User: An exposed phenylalanine sits on a helix of this target, a transcription factor TFIIB cyclin-like domain-containing protein from Oryza brachyantha. How does an 81-residue minibinder meet it?

The target sequence: MPTAPPLFLRPAARVDSEAGSGQDNTLLAGFLAISDMADRLAIGSTIRDRAKELFKKLEGAKLCKRGQHRDTTYAACLDIACRNQGKPRTLKELASVISAGHDKKEIRRMSKIIRTYLGEEAGQAMEMEVGVVCAADYMVRFSSQLGIAAAEVRAVQRAAQVLDEKLDVRRSPESLTAAIIYMVAQRAGAKTSARDVSTVTGVAEATIKEATKELNEHAELLFS

The starting binder: MRRRKTVGERLTDEDFRELMRLDRQMEREIRKANRAYLRYTAVAGDSSSSPEELREAYRALEEAVRRVYRVRGKMRRILAQ

Advisor: Every structure and outcome here is computed, and none comes from an assay. The phenylalanine is target F31, and the binder's first helix lies across it and the charged residues nearby. The binder's opening loop reaches target E59, while its second helix runs past target L28 toward the proline-rich N-terminus.

User: The starting binder is our working design. One variant swaps R to L at position 4, F to V at position 16 and Y to H at position 69. Binder R4 grazes target K62, F16 rests against target F31, E53 and K56, and Y69 has no steady contact. Is predicted binding tighter or looser?

Advisor: Far looser, and the variant is set aside. No reliable bound structure emerges, so there are no new contacts to read. Valine probably cannot fill the space of the F16 ring, though none of these swaps is tested alone.

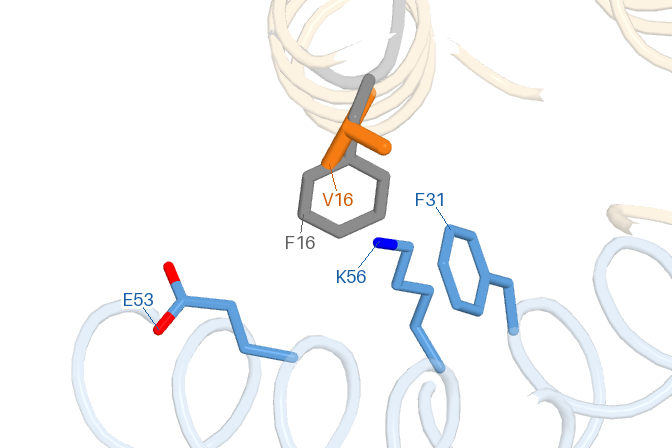
F to V at position 16, laid onto the earlier design's pose near target F31, E53 and K56, with the old side chain gray, the new one orange and target residues blue. The close-ups each come from a single predicted structure, whose polar contacts are dashed; the text follows the consensus of the predictions, so the two can differ.

User: Binder M75 packs against target L28. Is M to L at position 75 expected to keep, gain or lose binding?

Advisor: It is likely to lose binding, so methionine stays. Leucine only brushes L28, although binder V65 picks up target F8. The longer, flexible methionine may reach this surface more easily than a branched side chain.

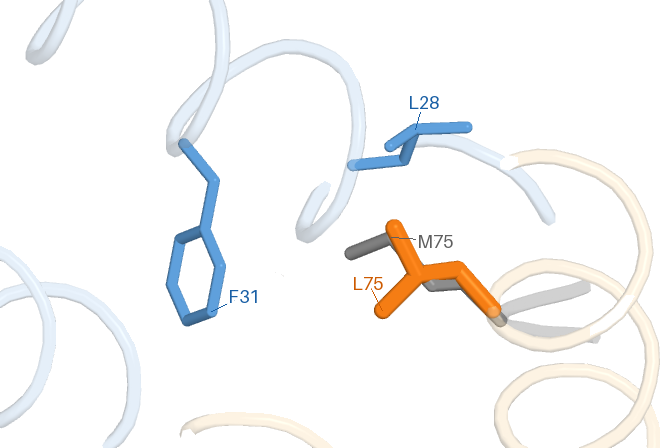
M to L at position 75, with target L28 and F31.

User: Binder Y37 lies against target P5. Does Y to F at position 37 compromise recognition?

Advisor: No, predicted recognition is unaffected, and the working design stands. Phenylalanine also lies against P5, suggesting that the ring makes this contact without help from the hydroxyl.

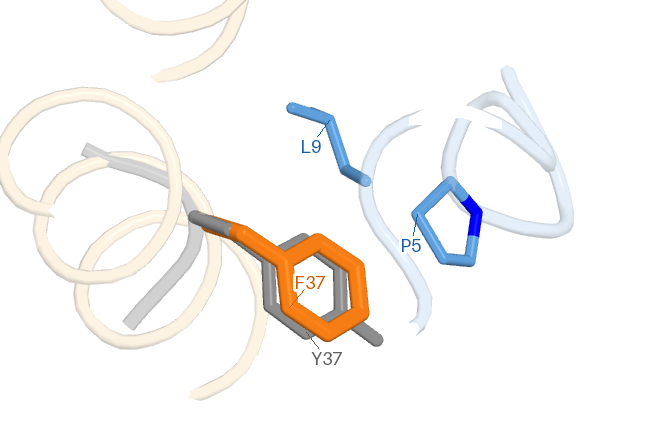
Y to F at position 37, with target P5 and L9.

User: Binder T6 hydrogen-bonds to target E59 and touches E59 and K62. Would T to S at position 6 be preferred?

Advisor: No, neither is predicted to bind better, so threonine remains. Serine hydrogen-bonds to both the side chain and backbone of E59, while its K62 contact fades and binder Y58 leaves target P2. The shared hydroxyl seems to be what counts.

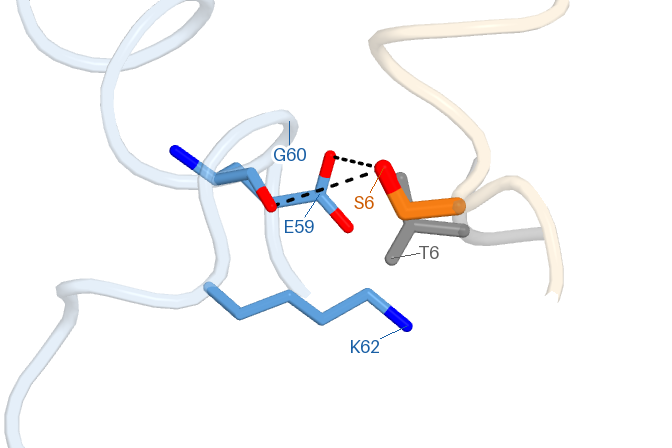
T to S at position 6, with target E59, G60 and K62.

User: Now take T to V at position 6, Y to F at position 37 and Y to L at position 40. Binder T6 bonds to target E59, Y37 meets P5, and Y40 skims M1 and P2. Would these help or hurt?

Advisor: They hurt badly in the prediction and are dropped. V6 and L40 make no steady contact, F37 shifts onto target P6 and F8, and binder G8 loses its backbone hydrogen bond to E59. Valine has threonine's shape without the hydroxyl, so the loop may come loose. The swap at 37 is harmless alone, but the one at 40 could share the blame.

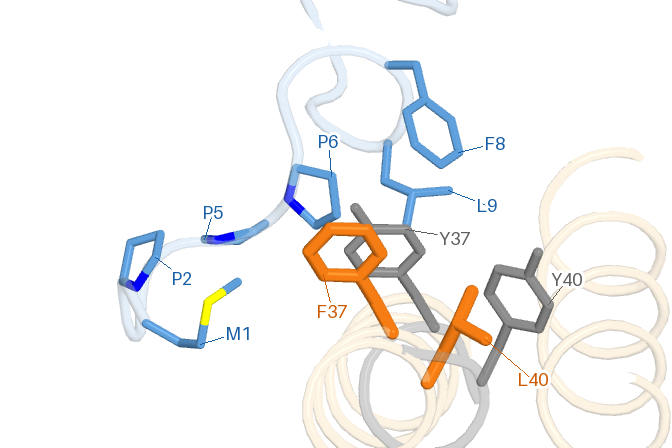
Y to F at position 37 and Y to L at position 40, with target M1, P2, P5, P6, F8 and L9.

User: Binder L79 contacts target L27. Suppose I say that L to I at position 79 impairs recognition. True?

Advisor: Not true; modelled recognition stays steady, and leucine is kept. Isoleucine meets target D24 and L28 instead, and binder T6 gains a hydrogen bond to the E59 backbone. This spot appears to accept different hydrophobic shapes.

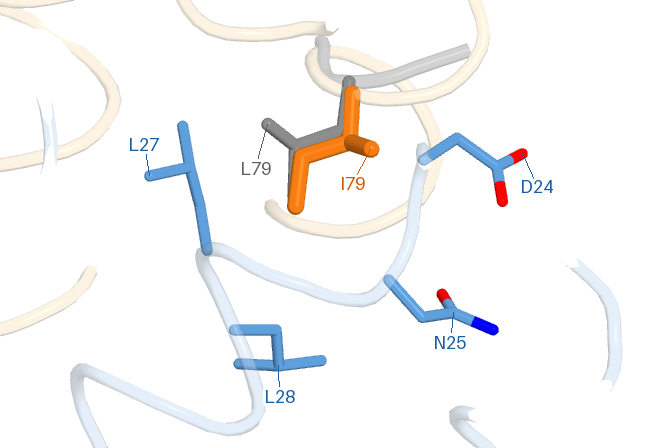
L to I at position 79, with target D24, N25, L27 and L28.

User: Consider R to I at position 4, R to M at position 72 and L to F at position 79. Binder R4 grazes target K62, R72 forms a salt bridge with E18 and touches L28, and L79 meets L27. Tighter or looser?

Advisor: Neither; predicted affinity is about level, so nothing carries forward. I4 still grazes K62, M72 keeps L28 without the salt bridge, and F79 covers L27 and L28. Binder Y37 gains target L9, while L61 and V65 gain F8. Either the salt bridge is worth little or the added packing offsets its loss.

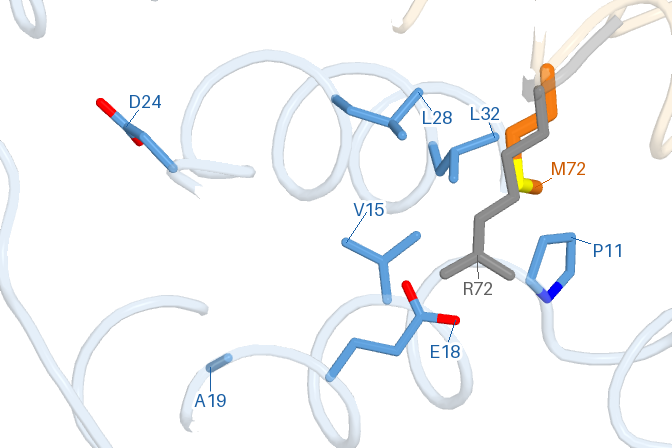
R to M at position 72, with target residues including V15, E18 and L28.

User: What about R to F at position 72 alone, where the arginine pairs with target E18 and touches L28? Should binding hold, rise or fall?

Advisor: It is expected to rise, and this becomes the working design. F72 packs against target V15 and L28. Binder Y37 gains target L9, V65 gains F8 and L79 gains L28, though Y58 loses P2. A broad ring probably covers this hydrophobic patch better than arginine, and it reaches V15, which methionine does not.

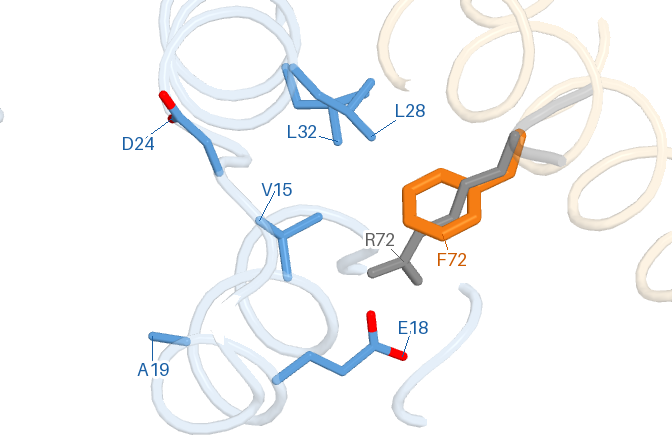
R to F at position 72, with target residues including V15, E18 and L28.

User: Another variant has M to H at position 26, V to G at position 65 and Y to D at position 69. In the working design, binder M26 barely reaches target L32, V65 touches F8, and Y69 lies against F8 and R14. Is recognition compromised?

Advisor: No, predicted recognition improves, and all three swaps join the working design. H26 packs against target P11, G65 hardly touches F8, and D69 forms a salt bridge with R14. Binder V68 gains F8 and F72 gains R14, while M75 leaves L28. The new charge pair is a plausible contributor, and glycine may make room for F8, but their effects cannot be separated.

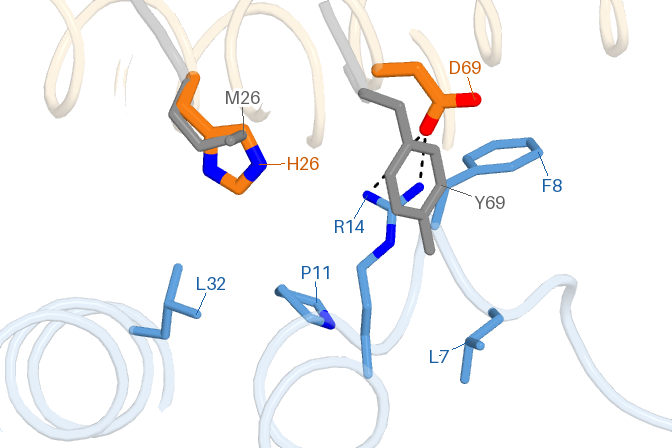
Y to D at position 69 and M to H at position 26, with target L7, F8, P11, R14 and L32.

User: Binder A44 just brushes target M1. Would A to S at position 44 be the better choice?

Advisor: No, the two are predicted to bind about equally, and alanine stays. Serine has no steady contact, so this position probably lies beyond the useful interface.

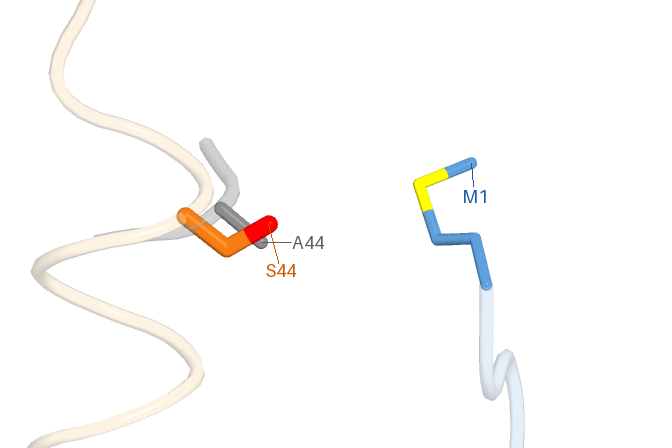
A to S at position 44, with target M1.

User: Take E to Q at position 9, T to V at position 41 and R to L at position 76. Binder E9 touches target G60, T41 has no steady partner, and R76 makes a salt bridge with E18 and a hydrogen bond to Q23. Help or hurt?

Advisor: Neither, really, in the prediction, so none is adopted. Q9 adds a hydrogen bond to the G60 backbone, V41 stays clear of the target, and L76 only skims its neighbours. Binder R4 gains a backbone hydrogen bond with target K62, and I30 meets L9. These gains may balance the lost R76 bonds, or those exposed bonds may contribute little.

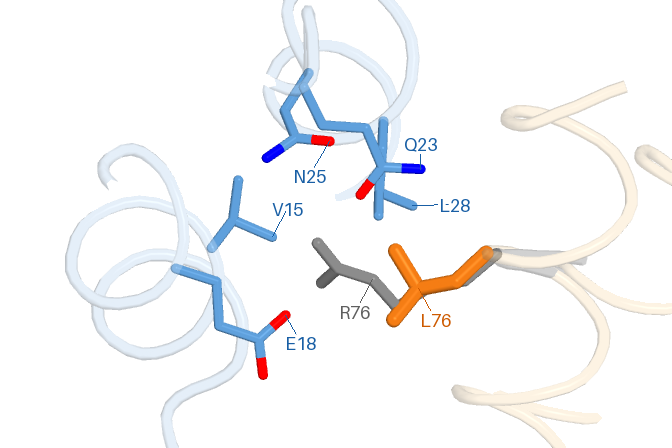
R to L at position 76, with target V15, E18, Q23, N25 and L28.

User: Binder E27 touches and hydrogen-bonds to target S35 and forms salt bridges with R48 and K52. True or false: E to D at position 27 impairs recognition?

Advisor: False; computed recognition holds steady, and glutamate is retained. Aspartate packs less against S35 but keeps the hydrogen bond and salt bridges. The carboxylate seems to matter more than the length of its arm.

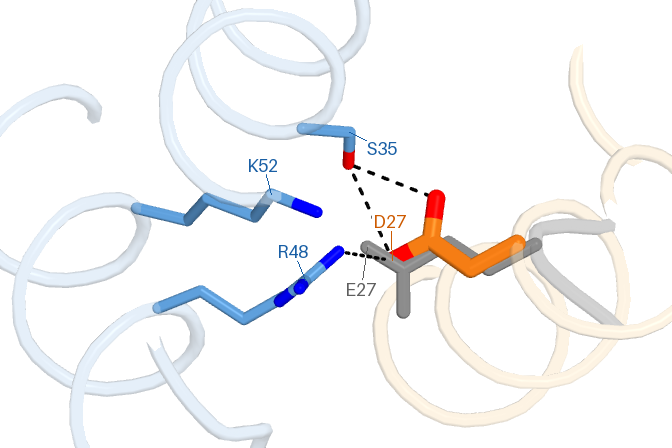
E to D at position 27, with target S35, R48 and K52.

User: Binder R4 only grazes target K62. Does R to G at position 4 make a tighter or a looser binder?

Advisor: Neither; predicted affinity matches the working design, which is unchanged. G4 makes a backbone hydrogen bond with K62, while binder R76 loses its bond to target Q23. The side chain at 4 looks dispensable, which points to position 16 or 69 for the earlier collapse.

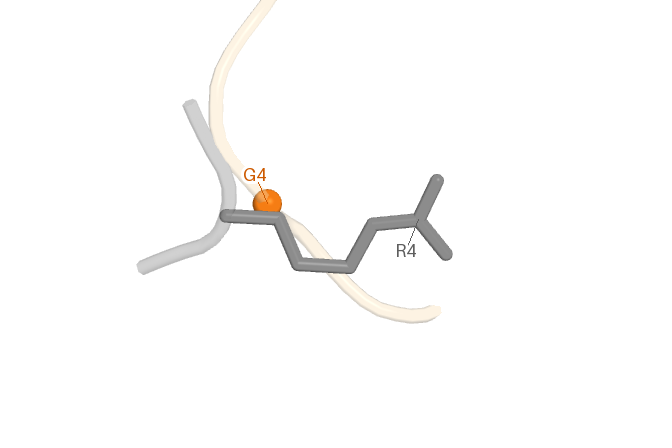
R to G at position 4, with no target residue close enough to be drawn.

User: Binder Y37 now touches target P5, P6 and L9. Is Y to W at position 37 likely to keep, gain or lose binding?

Advisor: It is expected to keep it, and tyrosine stays. Tryptophan holds those contacts and adds target P2 and A4. The contacts do not explain why the wider coverage brings no gain.

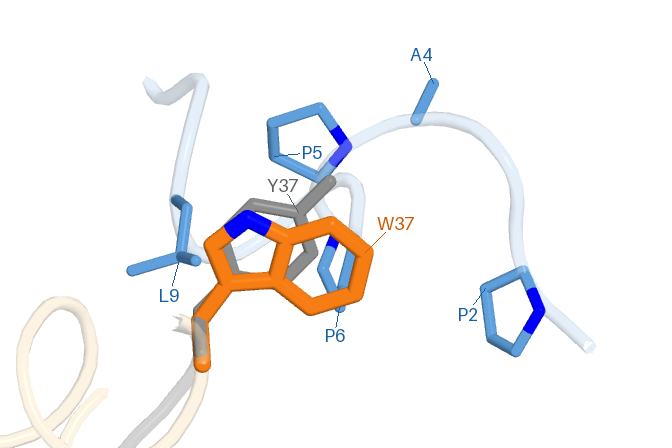
Y to W at position 37, with target P2, A4, P5, P6 and L9.

User: Consider D to T at position 23, N to V at position 34 and D to P at position 69. Binder D23 touches target F31 and forms a salt bridge with K52, though it sits near the like-charged D49. N34 meets L9, and D69 pairs with R14. Does recognition suffer?

Advisor: Yes, it is predicted to suffer, so the variant is dropped. T23 merely touches K52, V34 barely reaches L9, and P69 meets F8. Binder A33 and L61 lose F8, despite new contacts elsewhere, including a salt bridge from binder R31 to target D39. Losing the aspartates' salt bridges could be responsible, as could a proline straining the second helix.

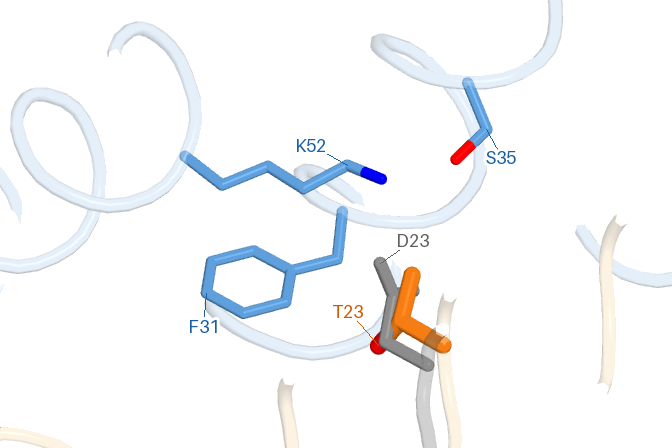
D to T at position 23, with target F31, S35 and K52.

User: Binder N34 rests against target L9. Would N to R at position 34 be preferred?

Advisor: No, neither has a predicted edge, so asparagine remains. Arginine keeps the L9 contact, hydrogen-bonds to its backbone and forms a salt bridge with target D39. The cost of desolvating and ordering a long, charged side chain may cancel those gains.

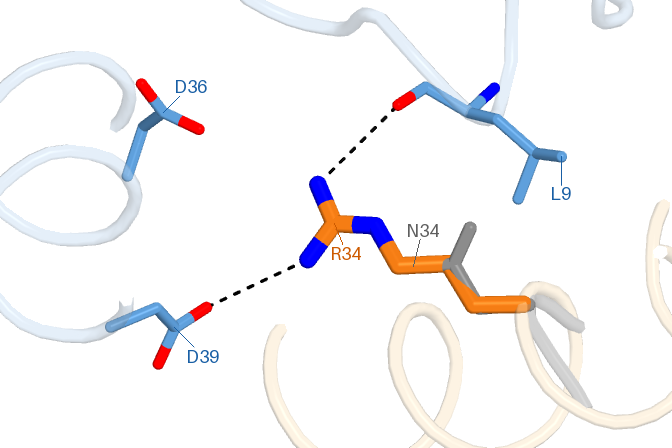
N to R at position 34, with target L9, D36 and D39.

User: Binder T6 hydrogen-bonds to target E59 and touches E59, G60 and K62. Would T to E at position 6 help or hurt?

Advisor: It hurts predicted binding, and threonine is kept. E6 still touches E59 and K62, but it loses the hydrogen bond and puts a negative charge beside E59. Binder R4 gains a salt bridge with target D24, apparently too little to compensate. Together with serine and valine, this suggests that the position needs a small hydrogen-bond donor.

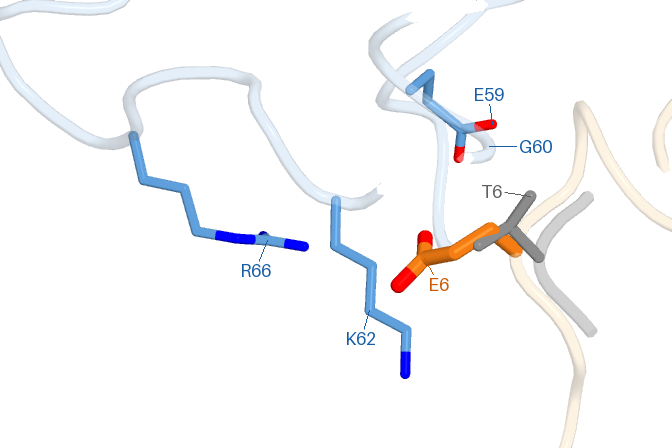
T to E at position 6, with target E59, G60, K62 and R66.

User: Which design comes out best overall?

Advisor: The working design with R to F at position 72, M to H at position 26, V to G at position 65 and Y to D at position 69. It is predicted to bind far better than the start, with a confidently modelled interface.

Its sequence: MRRRKTVGERLTDEDFRELMRLDRQHEREIRKANRAYLRYTAVAGDSSSSPEELREAYRALEEAGRRVDRVFGKMRRILAQ

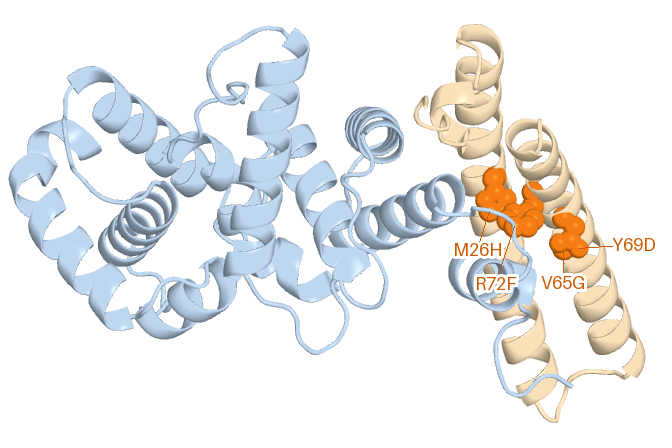
The whole final complex, with the target pale blue, the binder pale orange and the side chains that differ from the start shown as orange spheres.

User: What does this target want from a binder?

Advisor: The predictions favor hydrophobic cover over target F31, supplied by binder F16, L19 and M20. Beside it, they favor carboxylates at 23 and 27 facing target K52, with either acid at 27 also reaching R48. The loop does best with threonine or serine at 6, bonding to target E59.

On the second helix, the clearest gain is phenylalanine at 72, against target V15 and L28. Aspartate at 69, facing target R14, is favored as a package with H26 and G65. Position 37 accepts any of the aromatics tried against the target's prolines, 79 accepts several hydrophobic shapes, and 4 and 44 matter little.

The predictions argue against an acid at 6 and leucine at 75. Valine at 6 or 16, threonine at 23 and proline at 69 are also suspect, though each appears only alongside other swaps. Extra contacts at the rim, as with W37 or R34, bring no predicted gain on their own.